Client: My target is a response regulatory domain-containing protein from Ignavibacteriota: MEILMNVIICTDSPILLNRLVTILSELSHLHVAGVTNTLDEAEAEIRKNNAQVFITAFHNIHKTVFKKLNGIKKNNSGLVVIVLTNNTAEQYLSQWKKAGADYVFDQAMHFTKLMDILAGFVYKNFLESLRSNYYDEKKPV

The starting nanobody, numbered sequentially along its chain, is: QVQLVESGGGLVQVGGSLRLSCVVSGSIDSSNTMGWYRQAPGKRREMVADIYSNGITVYAGSVKGRFTISRDNAKKTSYLQMNNVKPEDTGVYYCRLNARGHYWGQGTQVTVSS

How does it sit?

Consultant: All structures and binding outcomes here are computed, not measured. In CDR2, Tyr52 and Asn54 hydrogen-bond to the target's backbone at Val32 and Val35, while Val58 and framework Met47 lean on the target helix carrying Val21. CDR1 reaches the target's Ala33 and Lys48, and CDR3 surrounds its His31.

Client: What does S31P+Y52F do?

Consultant: It is predicted to bind worse, with no reliable placement. The binder's Ser31 hydrogen-bonds to target Lys48, and its Tyr52 to the backbone of target Val32. Both hydroxyls go at once, so neither mutation can be blamed alone.

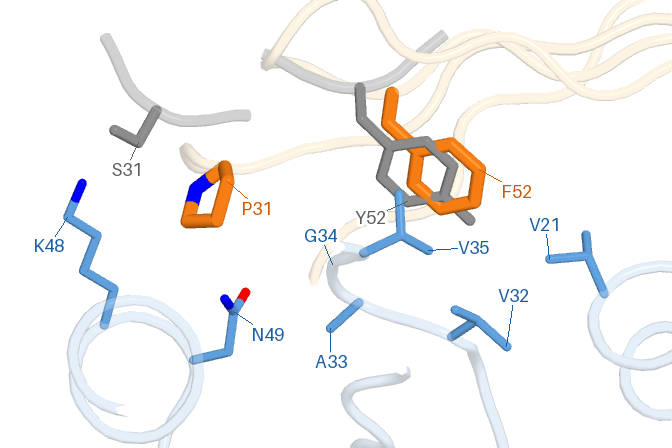
S31P+Y52F near target Val32 and Lys48, with old side chains gray, new ones orange and target residues blue. Throughout, dashed lines are the polar contacts of just the one model drawn; a bond that most other predictions lack is treated as absent in the text.

Client: And Y52L?

Consultant: That comes out far behind in the prediction, and its position is uncertain. The parent's ring lies along target Val32 through Val35, a stretch that leucine probably cannot cover as well.

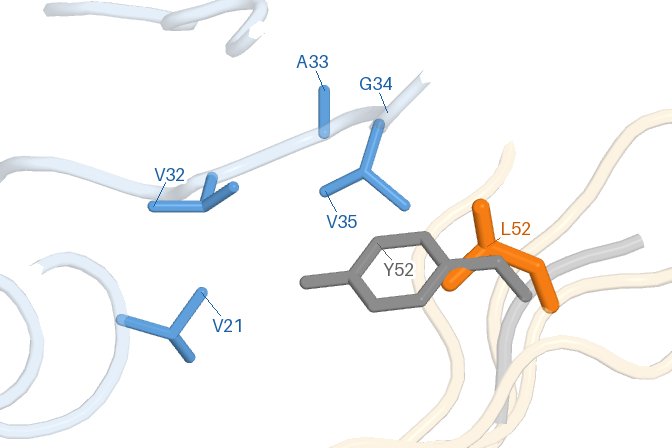
Y52L overlaid on the parent's pose, by target Val32 through Val35.

Client: What about R96K in CDR3?

Consultant: Predicted binding is about the same. Arginine rests against target His31 and lysine finds no lasting partner, so that contact seems dispensable.

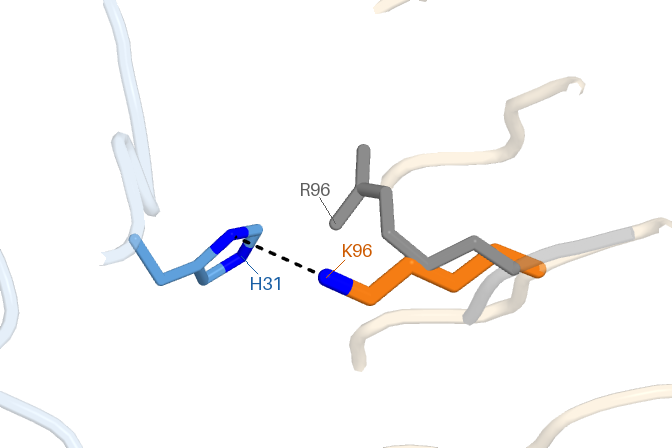
R96K beside target His31.

Client: S53N, in CDR2?

Consultant: It is level with the parent sequence by the score. Serine only grazes target Lys48 and asparagine holds no regular contact, so little appears to be at stake.

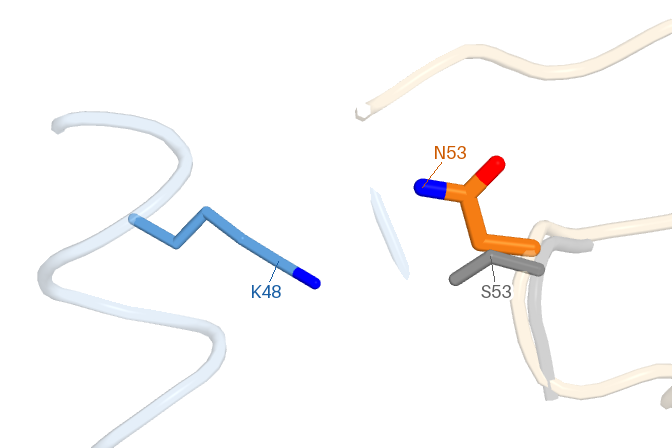
S53N near target Lys48.

Client: How does V58H fare?

Consultant: It is expected to reduce affinity sharply, and the variant has no dependable pose. Valine nestles against target Leu17, Asn18 and Val21, where a larger, polar ring may fit poorly.

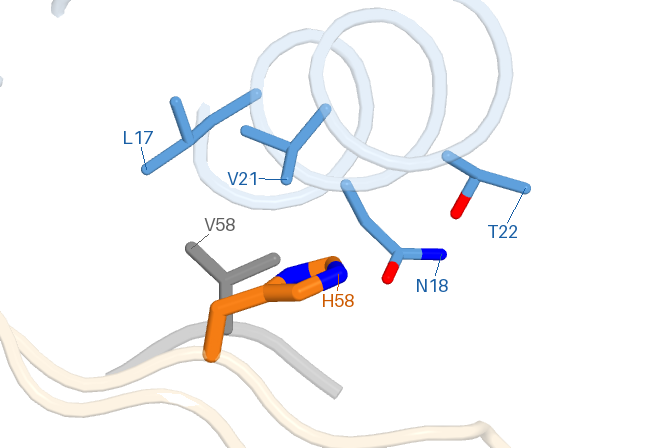
V58H facing target Leu17, Asn18 and Val21.

Client: Take N54L+H102T.

Consultant: This variant is far inferior by the score and cannot be placed with confidence. Leucine cannot make Asn54's side-chain hydrogen bond to the backbone of target Val35, and threonine replaces a ring touching target Ile3 and His31. Either could be responsible.

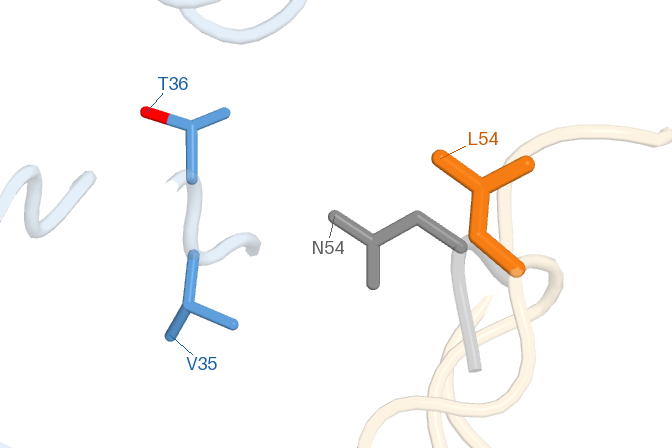
N54L overlaid on the parent's pose, by target Val35 and Thr36.

Client: And V58A+N98T?

Consultant: The pair comes out ahead in the prediction and becomes the parent sequence. Alanine keeps target Leu17 and Val21 but lets go of Asn18. In CDR3, threonine still touches target His31, without asparagine's hydrogen bond. Smaller side chains may let the surfaces settle together, though the credit cannot be divided.

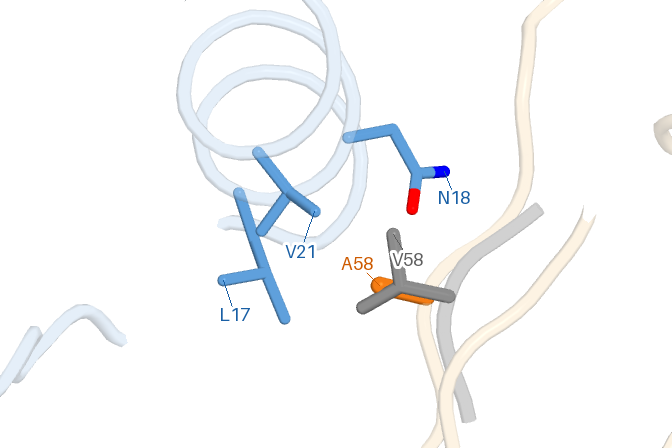
V58A beside target Leu17, Asn18 and Val21.

Client: What happens with T33I+I56L?

Consultant: Binding is predicted to diminish greatly, with no trustworthy arrangement. Isoleucine lacks the hydroxyl through which the binder's Thr33 bonds to the backbone of target Ala33, and leucine reshapes a side chain lying on target Val35 and Thr36. Their effects are inseparable here.

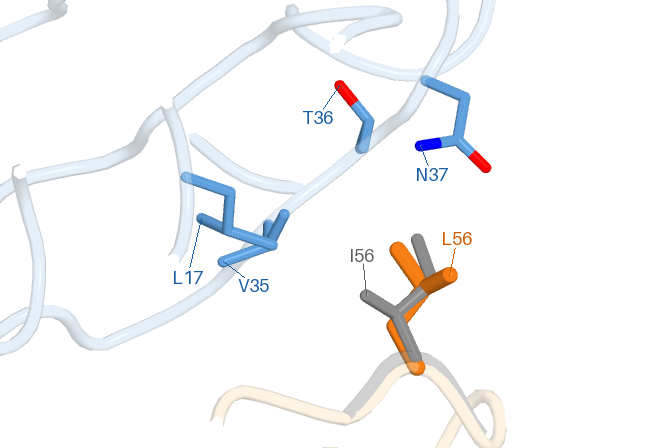
I56L overlaid on the parent's pose, near target Val35, Thr36 and Asn37.

Client: Y52I?

Consultant: It is predicted to bind much worse, again without a settled position. Like leucine, isoleucine is greasy but not flat, which suggests that the surface at target Val32, Gly34 and Val35 wants a ring.

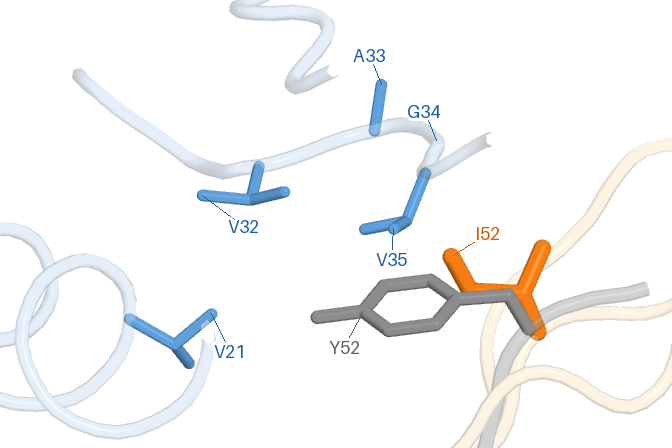
Y52I overlaid on the parent's pose, by target Val32, Gly34 and Val35.

Client: What about D29S in CDR1?

Consultant: The prediction hardly moves. Neither side chain engages the target consistently, which probably explains why losing the charge matters so little.

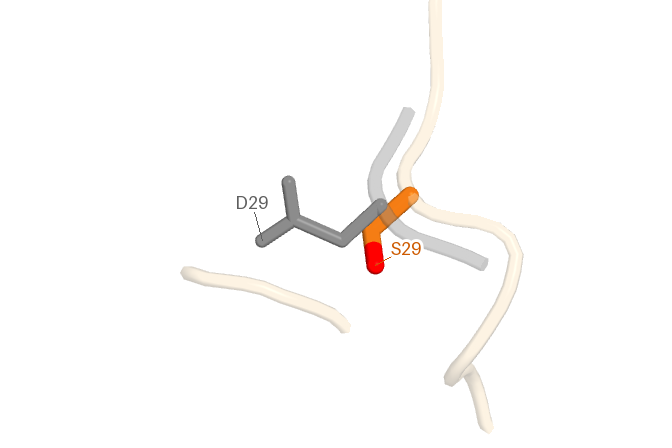
D29S, with no target residue close enough to draw.

Client: And H102W in CDR3?

Consultant: It ties with the parent sequence by the score, so histidine stays. Histidine hydrogen-bonds to target Glu2 and touches Leu4. Tryptophan keeps Leu4 and trades Glu2 for target His31, apparently an even exchange.

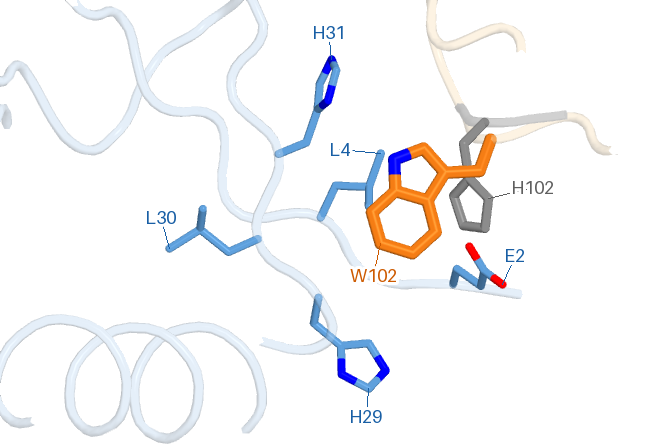
H102W among target Glu2, Leu4 and His31.

Client: How about I56K?

Consultant: This is expected to enhance affinity, and it is carried forward. Lysine gives up isoleucine's contact with target Thr36 but still lies on Val35, and adds a hydrogen bond to target Asn37. A long carbon chain with a polar tip seems to suit a spot where greasy and polar surfaces meet. Elsewhere, the binder's Thr33, Tyr37 and Asn54 pick up target His31, Ser25 and Glu45, respectively.

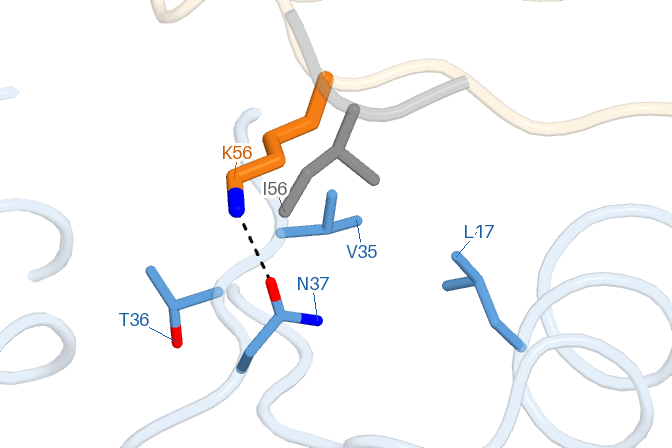
I56K beside target Val35, Thr36 and Asn37.

Client: What does D50N+K56T give?

Consultant: It falls far behind in the prediction, with the docking unresolved. Threonine is probably too short to reproduce lysine's reach to target Asn37. The binder's Asp50 only brushes target Val21, but losing its charge could matter too.

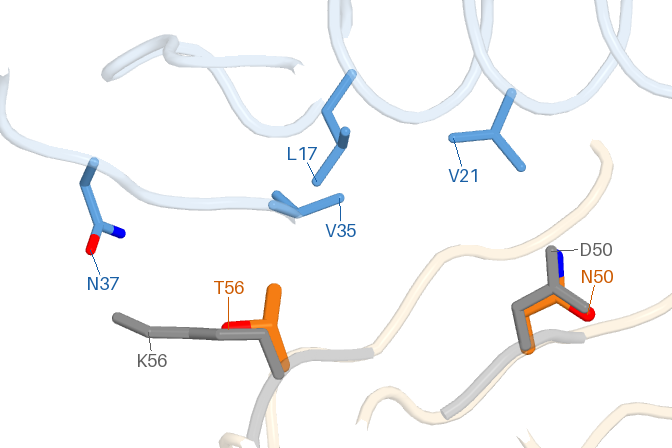
D50N+K56T near target Val21, Val35 and Asn37.

Client: What about H102W on the current parent sequence?

Consultant: Now it is predicted to bind far worse, and no clear pose emerges. Here histidine touches target Leu4, bonds to the backbone of target Ser28, and uses its own backbone to bond to target Glu2. Tryptophan may be too bulky for this arrangement, so a mutation's earlier neutrality need not carry over.

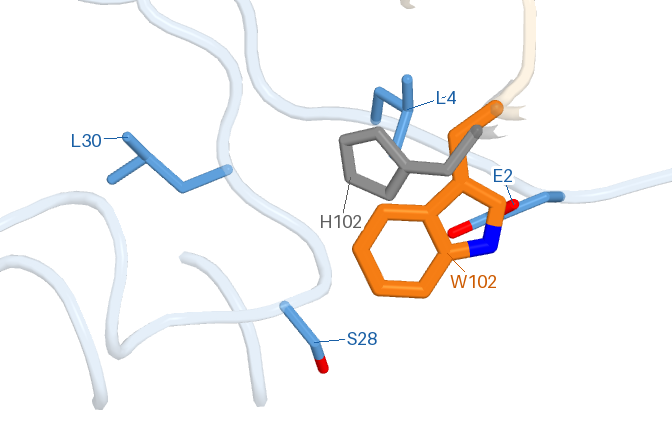
H102W overlaid on the parent's pose, near target Glu2, Leu4 and Ser28.

Client: And S31N?

Consultant: It is predicted to boost binding and joins the parent sequence. Asparagine keeps serine's hydrogen bond to target Asn49 and also rests on target Lys48, plausibly thanks to its extra length. The binder's Tyr52 regains contact with target Ala33 as well.

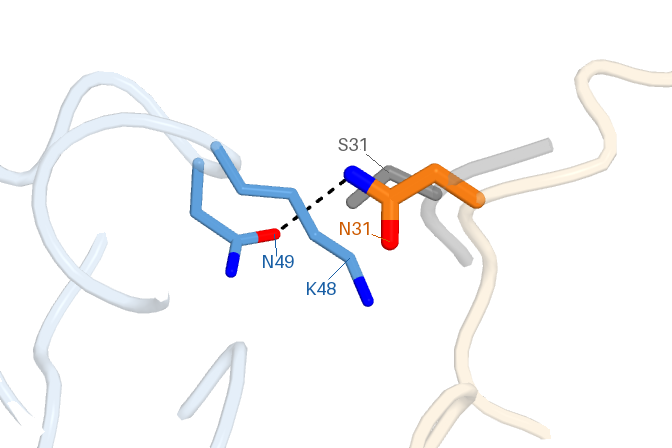
S31N beside target Lys48 and Asn49.

Client: A58N?

Consultant: That is far inferior by the score. Alanine touches target Val21, whereas asparagine meets Leu17 instead. The binder's Met47 also loses Val21, its Tyr52 loses Ala33, and its Asn31 swaps the bond to Asn49 for one to Lys48's backbone. New CDR3 contacts with target Ile3 do not compensate. As with histidine, a polar group seems unwelcome against this greasy patch.

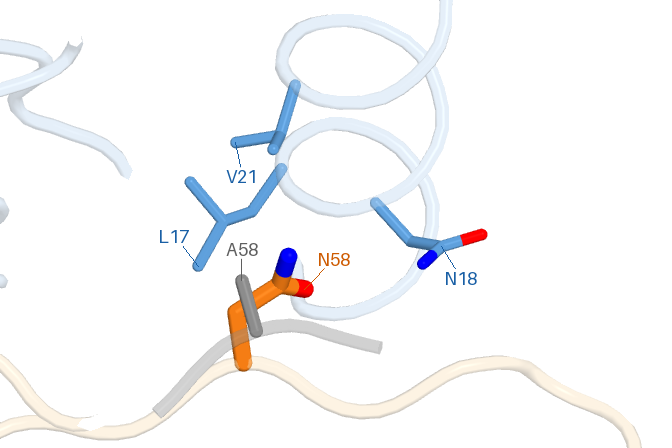
A58N facing target Leu17, Asn18 and Val21.

Client: What about Y52F+G101K?

Consultant: The variant is superior by the score and becomes the parent sequence. Phenylalanine keeps target Val32, Gly34 and Val35, exchanging Ala33 for Val21. In CDR3, lysine lies against target Glu2, which glycine scarcely reached, and their opposite charges may help. The binder's Met47 and Lys56 also gain target Thr22 and Thr36, respectively. Neither mutation is isolated, but the hydroxyl at binder position 52 appears unnecessary in this setting.

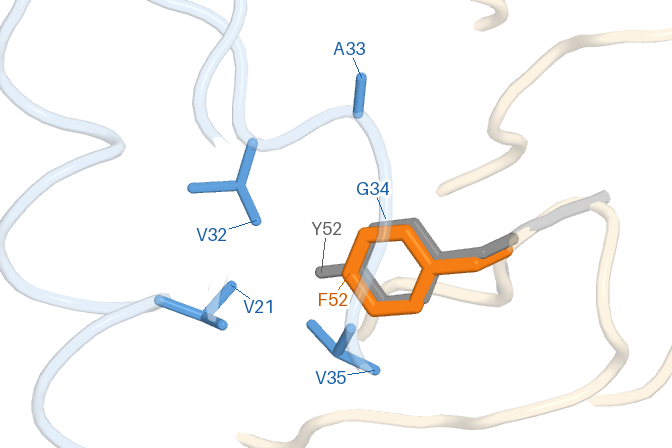
Y52F against target Val21, Val32, Gly34 and Val35.

Client: And T98V+R100M?

Consultant: Expected affinity drops steeply. Valine touches target His31 as threonine does, and methionine, like arginine, only skims target Glu2 and Leu4, so these contacts do not explain the drop. Elsewhere, the binder's Met47 loses target Thr22, and its Lys101 loses target Glu2.

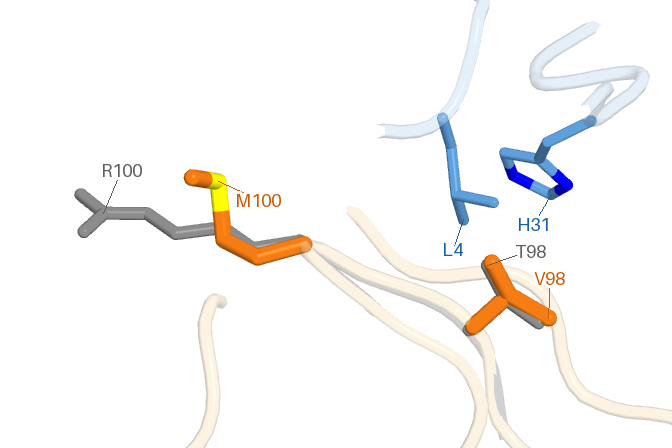
T98V+R100M near target Leu4 and His31.

Client: Which design is best overall?

Consultant: The one carrying S31N+Y52F+I56K+V58A+N98T+G101K. It is predicted to bind far better than the start, with a confidently modelled interface. Its sequence is: QVQLVESGGGLVQVGGSLRLSCVVSGSIDSNNTMGWYRQAPGKRREMVADIFSNGKTAYAGSVKGRFTISRDNAKKTSYLQMNNVKPEDTGVYYCRLTARKHYWGQGTQVTVSS

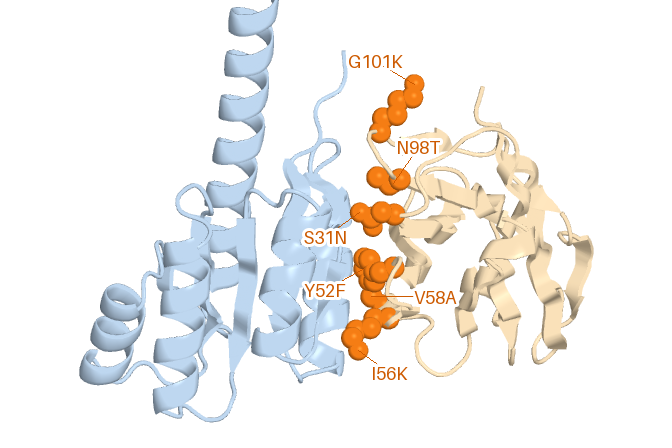
The final complex, with the target pale blue, the binder pale orange and side chains that differ from the start as orange spheres.

Client: So what does this target want from a binder?

Consultant: At the centre, the predictions favor an aromatic ring at binder position 52, over target Val21, Val32, Gly34 and Val35, and a small nonpolar residue at 58, facing Val21. They favor lysine at 56 to reach target Asn37, and asparagine at 31 for target Lys48 and Asn49.

The best design also uses Asn54 and Tyr59 to hydrogen-bond to target Val35 and Asn18, and Thr33 and Thr98 to meet target His31. Its Lys101 and His102 cover target Glu2, Leu4 and Ser28. From the framework, Met47 lies on the target's Val21 helix and Arg44 forms a salt bridge with target Glu26. The individual worth of these contacts is less certain.

The predictions argue against branched aliphatic residues at binder position 52, larger polar ones at 58, and tryptophan at 102 once Lys56 is present. Greasy replacements at 33, 54, 98 and 100 also warrant caution, although each is seen only alongside another mutation.